Client: The target is the type VI secretion lipoprotein VasD from Rubellimicrobium mesophilum, possibly just one domain: MNPGSDGADRPLTLTVLQLRATGAFEGADFFALQAPETALGGDLVSATQVTLAPGASASTTIPLDPATTALGILGGFRDPAGKAFRVVTPVTPGESANLAVAVTASGVAVSAA

My starting binder is an antibody Fv: VH: EVQLVQSGAEVKKPGASVKVSCKASGYTNTLLSSYWVRQAPGQGLEWIGEINLMNGNTNFNEKFKSRATLTVDTSTSTAYLELSSLRSEDTAVYYCARGVQMAYWGQGTLVTVSS VL: DIQMTQSPSSLSASVGDRVTITCKASQNIDLGLAWFQQKPGKAPKGLIRSADILQSGVPSRFSGSGSGTDFTLTISSLQPEDFATYYCQQRSGLTLTFGQGTKVEIK

A model of the two together, with the target as the first chain:
Amino acid sequence: MNPGSDGADRPLTLTVLQLRATGAFEGADFFALQAPETALGGDLVSATQVTLAPGASASTTIPLDPATTALGILGGFRDPAGKAFRVVTPVTPGESANLAVAVTASGVAVSAA
Amino acid sequence: EVQLVQSGAEVKKPGASVKVSCKASGYTNTLLSSYWVRQAPGQGLEWIGEINLMNGNTNFNEKFKSRATLTVDTSTSTAYLELSSLRSEDTAVYYCARGVQMAYWGQGTLVTVSS
Amino acid sequence: DIQMTQSPSSLSASVGDRVTITCKASQNIDLGLAWFQQKPGKAPKGLIRSADILQSGVPSRFSGSGSGTDFTLTISSLQPEDFATYYCQQRSGLTLTFGQGTKVEIK
Repeated sequence: MNPGSDGADRPLTLTVLQLRATGAFEGADFFALQAPETALGGDLVSATQVTLAPGASASTTIPLDPATTALGILGGFRDPAGKAFRVVTPVTPGESANLAVAVTASGVAVSAA
Repeated sequence: EVQLVQSGAEVKKPGASVKVSCKASGYTNTLLSSYWVRQAPGQGLEWIGEINLMNGNTNFNEKFKSRATLTVDTSTSTAYLELSSLRSEDTAVYYCARGVQMAYWGQGTLVTVSS
Repeated sequence: DIQMTQSPSSLSASVGDRVTITCKASQNIDLGLAWFQQKPGKAPKGLIRSADILQSGVPSRFSGSGSGTDFTLTISSLQPEDFATYYCQQRSGLTLTFGQGTKVEIK
């Protein structure tokens, strides 16, 4: 769900950020996070983007870097007001993780799959 | 794996412009920014500028800001550097790079500026 | 602008030697430092990002350390394929700056 000011639902890009530390990610506003390399500096390990058409689902496999201690998931909402545009979840370096990312009218959420 | 393939070598006269292309293929969903770097013969690496694909903003080395234009065609995953008002000291190999902290590099494009 | 100074500008070494290259920033750049390897006629190759994170496929004999203004690239046991020029690169805020390079030559 990614409605614009006209209420029409539009594609949503999810940015999955591999992080070595979470403080900068959790402290940044939505617009700063549109430039994550600048906002996160050395905390950012890598980034992968997944674009979802309205109502669609997708599955992807992302290689985890050994330095990664958390994932930051950023929703590229056209109107971020009142939405949970980011979520963070810890990961164990070197271990596989299966995660489900839900996108609703309230924003993004992550759970173990 | 991301692969970056650049356009071929160019020979230009002083005062002309050059446009170098850089096509990304493979795992392109890991490419947040497109960077341009050059290397004059026998010299080190010099950053020209970058374009952020998430917001479209550009940042430039001040040395190039008035002469460089950076664009991206997202439909073809191709980035472009245009450098105008060329001079002999612009002779260099021009590289594109992408990914967090320039993880991926193109093969380079030699641009020769001679009268 | 942030200036990056590498030391030494060149060095000669033998296979098996431990090689250390340093990079100093004119201002605090936290962990915003990367290392690149470049062989003659080739594009640079990323070795280390964020001061100490090894890039994928880079042998474990390469390591990085440091934070703030002083950074080190170490090759624990030099191999024949490691004879190259090495560059540090900073990213702090909106600008990027490379060091002048360190040429590692066969003795």

What is the site like?

Consultant: It spans a helical patch around Q34 to T38, a loop from G41 to L44, and a strand from V45 to Q49, with R20, D65 and A67 alongside. Target residues have no prefix, while H: and L: mark the antibody's heavy and light chains, each numbered sequentially. Every structure and binding effect here is computed, not measured.

Client: With the start as our baseline, is H:S33F+H:Y35Q likely to hurt the interaction?

Consultant: Yes, it likely hurts badly. Both original hydroxyls hydrogen-bond to E37, and the mutant has no reliable pose. Phenylalanine cannot donate that bond and glutamine is shorter than tyrosine, so E37 may lose both partners.

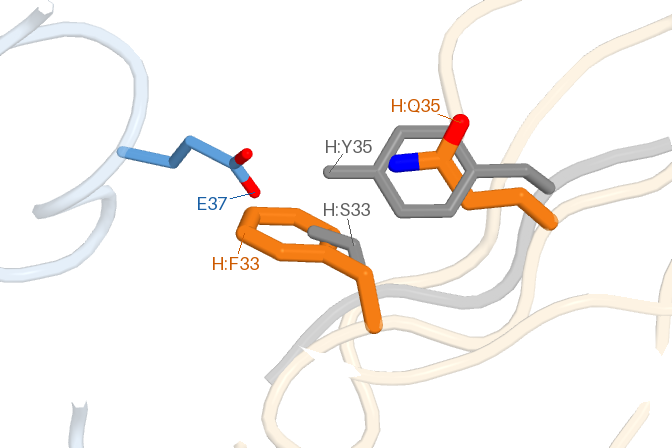
H:S33F+H:Y35Q by E37, with old side chains gray, new ones orange and target residues blue. Each close-up shows one of several predicted models, with close polar atoms joined by dashes; the description keeps to bonds found in a majority of the models.

Client: Briefly: H:N55T+L:D52S and binding?

Consultant: Predicted binding is severely impaired, with no dependable pose. H:N55 only grazes Q34 and A35, whereas L:D52 forms a salt bridge with R20. Losing that charge pair is the likelier cause, though the edits come together.

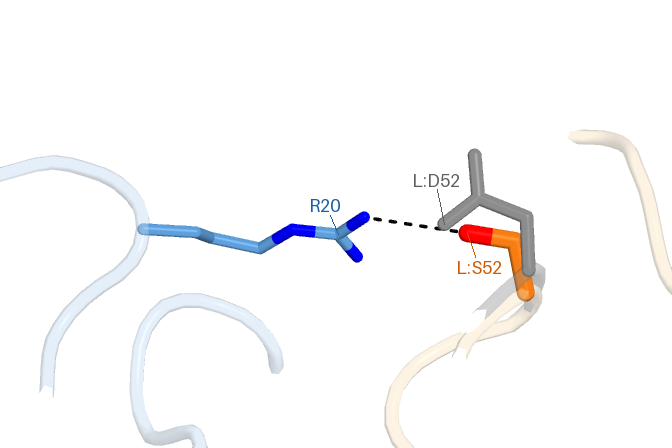
L:D52S beside R20.

Client: Would swapping the baseline for H:M54N+L:S50Y improve our hit?

Consultant: No, a large predicted setback, and the docking becomes uncertain. H:M54 rests on Q34 and P36, while little L:S50 fits against G42 and hydrogen-bonds to it and R20. Asparagine offers less nonpolar surface, and tyrosine may crowd the loop.

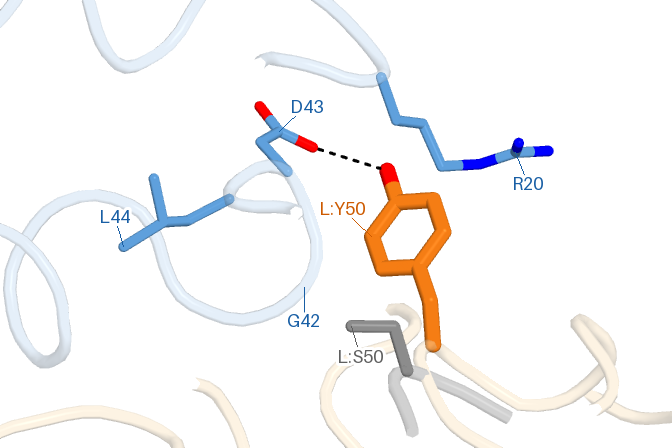
L:S50Y near R20, G42, D43 and L44.

Client: Is it true that H:N52L+L:G93Y would leave binding unaffected?

Consultant: No, predicted binding drops. H:L52 trades asparagine's hydrogen bond to the Q34 backbone for packing on A35, and L:Y93 leans on T38, which glycine hardly reaches. The added packing apparently does not pay for the changes, but I cannot say which edit costs more.

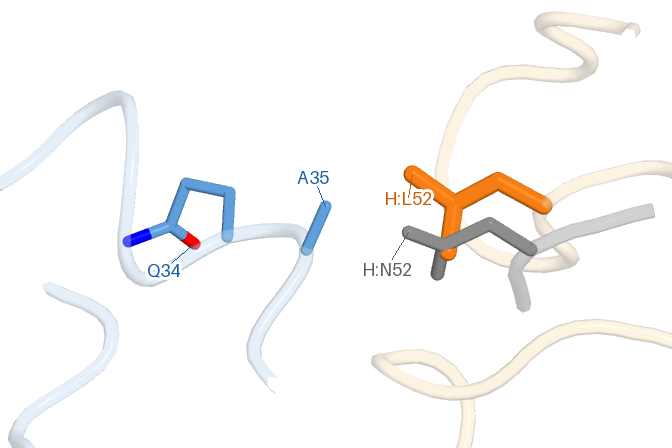
H:N52L beside Q34 and A35.

Client: What's the binding outcome of H:T30G+L:D30R?

Consultant: A predicted improvement, making this the baseline. L:R30 forms a salt bridge with D43, where aspartate has no stable contact and offers a like charge. H:G30, like threonine, only skims the target, but its flexibility may let the loop resettle. H:N29 loses its backbone-to-backbone bond with Q49 and H:S33 its bond to E37, while the H:L32 backbone bonds to E37, H:E50 bonds to T38, and L:R91 packs on T38.

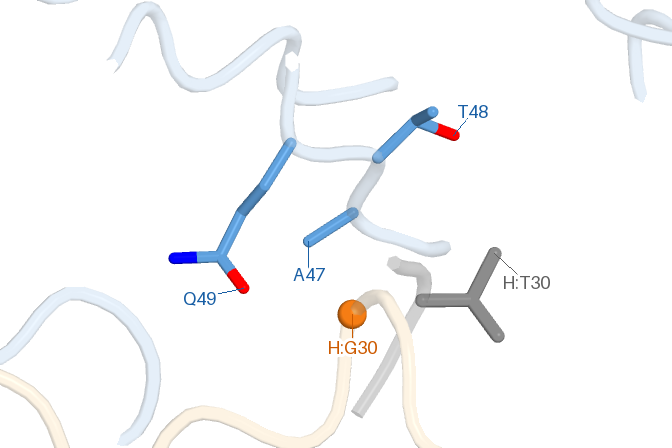
H:T30G near A47, T48 and Q49.

Client: Is my colleague right that H:L32M+L:R91Y binds more poorly than the baseline?

Consultant: Yes, far more poorly in the prediction. H:M32 keeps leucine's contacts with P36, E37 and Q49 but lets go of A47. L:Y91 abandons arginine's hydrogen bond and packing at T38 to lie on G41 and G42. Either loss could matter.

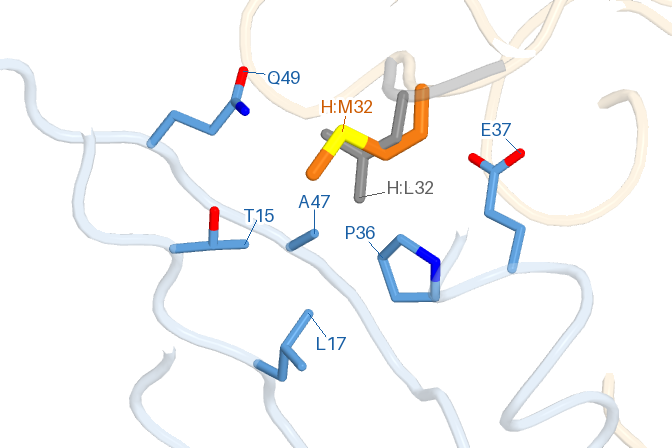
H:L32M among T15, L17, P36, E37, A47 and Q49.

Client: Is L:R49L+L:S50N likely to hurt the interaction?

Consultant: Yes, it likely does. L:R49, a framework residue, bonds to the V45 backbone and pairs with D65; leucine can do neither and loses steady contact. L:N50 keeps the R20 bond but switches its other one from the G42 backbone to that of L44. The missing arginine looks the more probable cause.

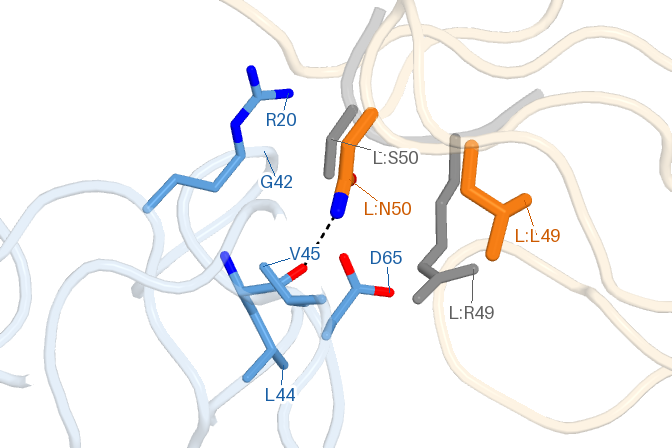
L:R49L+L:S50N with R20, G42, L44, V45 and D65.

Client: Briefly: L:D52E+L:R91S and binding?

Consultant: Impaired, by prediction. L:E52 preserves the R20 salt bridge, but short L:S91 merely brushes T38. Nearby, L:R49 loses D65, and L:I53 loses V45 and A67. The longer glutamate may displace its neighbors, so keeping a charge need not keep the fit.

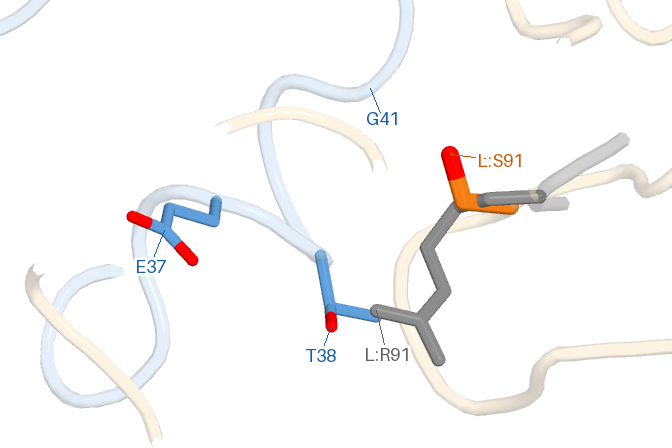
L:R91S near E37, T38 and G41.

Client: Would swapping the baseline for H:Y35F+L:R91Y improve our hit?

Consultant: No, a major setback is predicted. Without the hydroxyl, H:F35 touches E37 but cannot hydrogen-bond to it, and L:Y91 again leaves T38 for G41 and G42. H:S33 gains bonds to E37, apparently too little compensation.

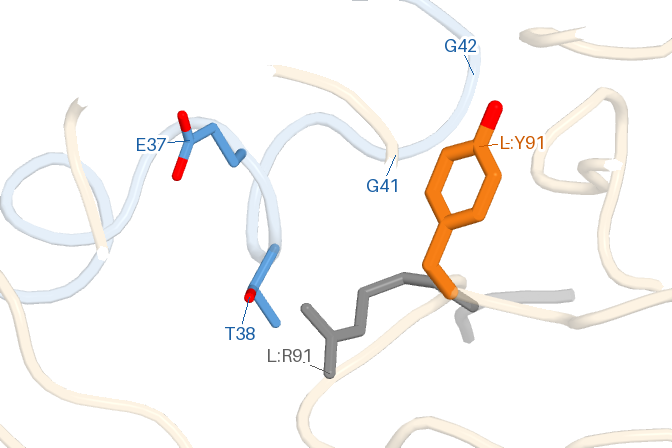
L:R91Y near E37, T38, G41 and G42.

Client: Would H:L32H+L:R30Y leave binding unaffected?

Consultant: No, predicted binding falls sharply, and no credible pose emerges. H:L32 nestles among P36, E37, A47 and Q49, where a polar ring may fit poorly. Tyrosine also lacks the charge that pairs L:R30 with D43.

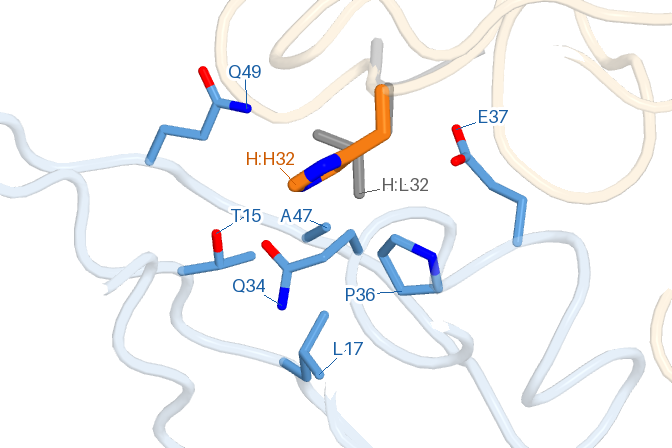
H:L32H among T15, L17, Q34, P36, E37, A47 and Q49.

Client: What's the binding outcome of H:G30D+L:R30D?

Consultant: A large predicted reduction. The D43 salt bridge disappears, and H:D30 makes only glancing contact with A47 and T48. The interface slips back toward its starting arrangement: H:N29 and H:S33 recover their old bonds, while H:L32 loses its E37 bond and H:E50 its T38 bond.

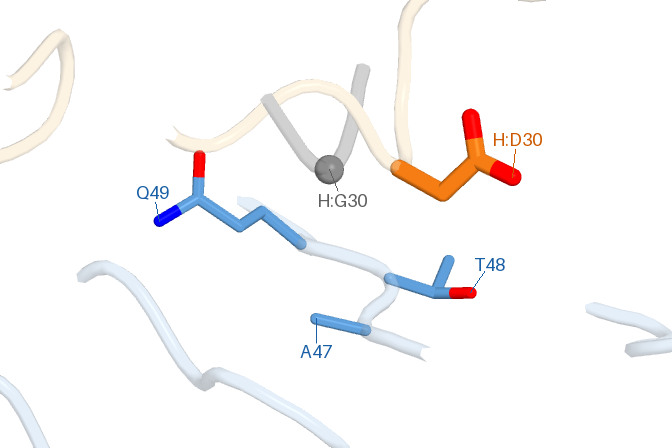
H:G30D near A47, T48 and Q49.

Client: My colleague expects H:S34V+L:L94Y to bind more poorly than the baseline. Do you agree?

Consultant: No, it is predicted to bind more strongly and becomes the baseline. L:Y94 packs on T38, which leucine scarcely touches. H:N52 gains packing on A35, and H:M54 on Q34 and P36, although L:R91 loses its T38 hydrogen bond. The broad ring plausibly covers the helix better. Neither serine nor valine at H:34 holds a target contact, so any contribution there is presumably indirect.

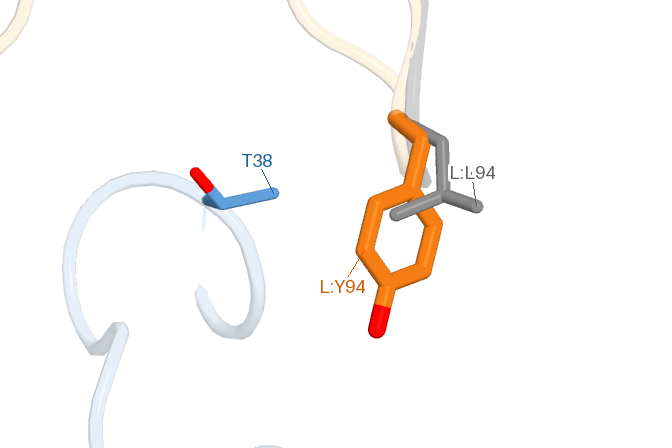
L:L94Y beside T38.

Client: Is H:N29Q+H:S33N likely to hurt the interaction?

Consultant: Yes, probably a great deal. H:Q29 still bonds to the Q49 backbone but packs on T48 instead of Q49. H:N33 adds packing on E37 and a bond to T38. However, H:L32 loses A47, and H:M54 loses Q34 and P36, suggesting that these larger residues unseat existing packing.

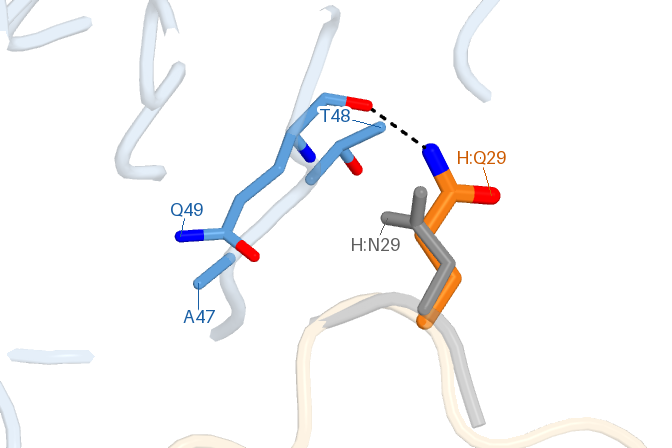
H:N29Q near A47, T48 and Q49.

Client: Briefly: H:G30D+L:I53L and binding?

Consultant: Greatly impaired, the prediction says. L:L53 keeps R20 and A67 but misses V45, which isoleucine's different branching reaches. H:D30 remains at the fringe of the target, and once more the H:L32 bond to E37 vanishes, hinting at an effect on loop shape.

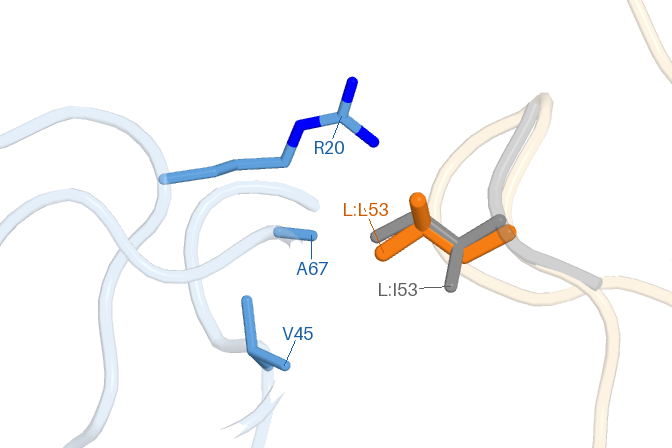
L:I53L with R20, V45 and A67.

Client: Would swapping the baseline for L:R91Y+L:G93Y improve our hit?

Consultant: No, a severe predicted setback, without a trustworthy pose. L:R91 packs on T38 and L:G93 sits at its edge, so two more rings beside L:Y94 may overcrowd the loop. Each edit also appears in earlier losing mutants, though never alone.

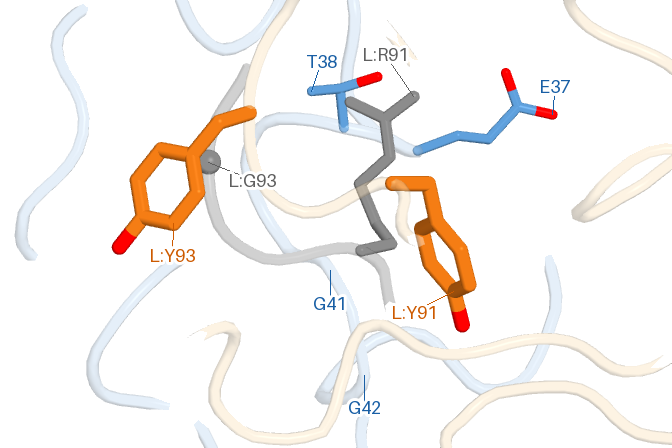
L:R91Y+L:G93Y near E37, T38, G41 and G42.

Client: Is it true that H:S33F+H:N52Y would leave binding unaffected?

Consultant: Yes, essentially unaffected in the prediction, so the baseline stays. H:F33 spreads over A35 to T38, where serine only grazes E37. H:Y52 trades the Q34 backbone bond and A35 contact for packing on Q34 and P36 and a bond to Q49. H:M54 loses Q34 and P36, and H:L32 its E37 bond, so gains and losses seem to cancel. That phenylalanine can fit at H:33 casts suspicion on H:Y35Q in the first mutant.

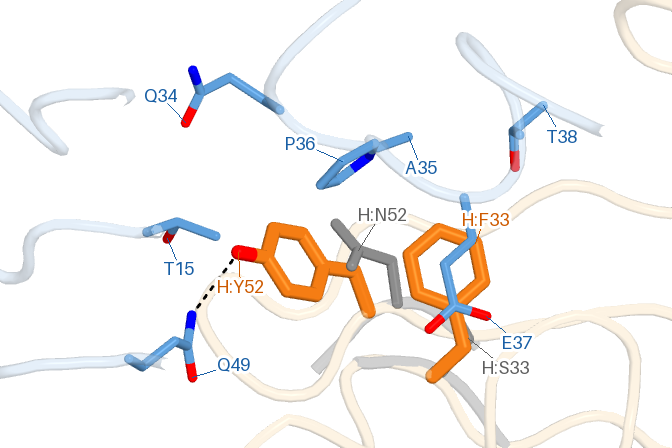
H:S33F+H:N52Y with T15, Q34, A35, P36, E37, T38 and Q49.

Client: What's the binding outcome of H:G30S+L:D52E?

Consultant: A steep predicted reduction. L:E52 retains the R20 salt bridge and adds packing, while H:S30 hardly touches the target, so their own contacts do not explain it. H:M54 loses P36, and H:L32 again loses its E37 bond, as with aspartate at H:30. Even a small side chain there may disfavor the loop shape glycine allows.

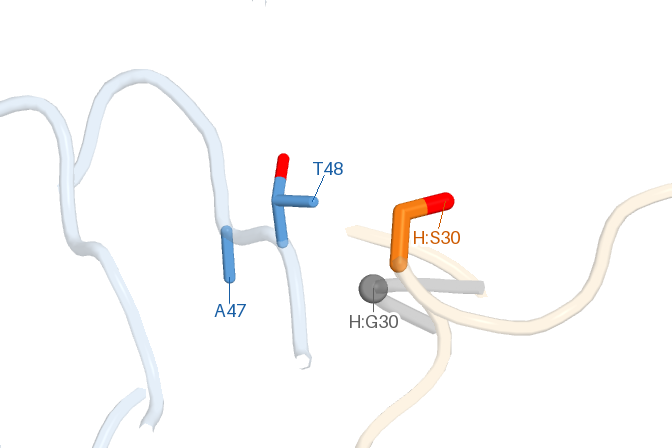
H:G30S near A47 and T48.

Client: My colleague thinks H:N52F+H:G56R binds more poorly than the baseline. Is that so?

Consultant: No, it is predicted to bind more strongly and takes over as the baseline. H:F52 gives up the Q34 backbone bond but covers both A35 and T38, and H:N55 now packs on Q34. The ring probably suits those small side chains, reaching T38 where leucine and tyrosine at H:52 do not. H:R56, like glycine, has no lasting target contact, though an indirect contribution remains possible.

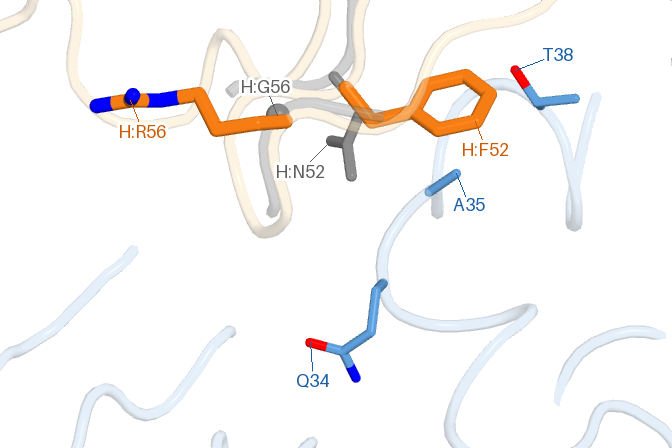
H:N52F+H:G56R near Q34, A35 and T38.

Client: Which design is best overall?

Consultant: That last mutant, carrying H:T30G+H:S34V+H:N52F+H:G56R+L:D30R+L:L94Y. It is predicted to bind far better than the start, with a confidently modelled interface: VH: EVQLVQSGAEVKKPGASVKVSCKASGYTNGLLSVYWVRQAPGQGLEWIGEIFLMNRNTNFNEKFKSRATLTVDTSTSTAYLELSSLRSEDTAVYYCARGVQMAYWGQGTLVTVSS VL: DIQMTQSPSSLSASVGDRVTITCKASQNIRLGLAWFQQKPGKAPKGLIRSADILQSGVPSRFSGSGSGTDFTLTISSLQPEDFATYYCQQRSGYTLTFGQGTKVEIK

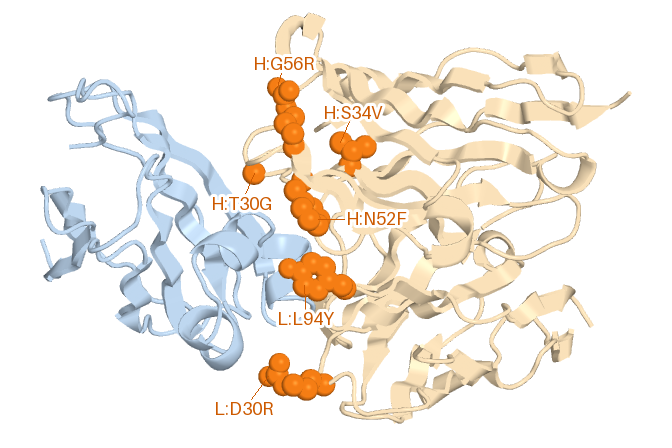
The final complex, with the target pale blue, the binder pale orange and changed side chains as orange spheres.

Client: What does this target want from a binder?

Consultant: With the caveat that every edit comes paired, the predictions favor packing over the helical patch, supported by complementary charges. Aromatic H:F52 and L:Y94 cover A35 and T38, joined at T38 by L:R91 and a hydrogen bond from H:E50. Nonpolar H:M54 covers Q34 and P36, and H:L32 spans from P36 to the strand. E37 takes hydrogen bonds from the H:Y35 hydroxyl and the H:L32 backbone, the latter apparently helped by glycine at H:30, while H:N29 holds Q49.

On the light chain, they favor arginines at L:30 and L:49 for D43 and D65, aspartate at L:52 for R20, a small serine at L:50 against G42, and isoleucine at L:53 for V45 and A67.

They disfavor removing those charges or the H:Y35 hydroxyl, giving H:30 a side chain, and placing tyrosine at L:50, L:91 or L:93. Even conservative swaps such as L:D52E, L:I53L and H:N29Q appear only in mutants with weaker predicted binding, so side-chain length and shape deserve as much care as charge.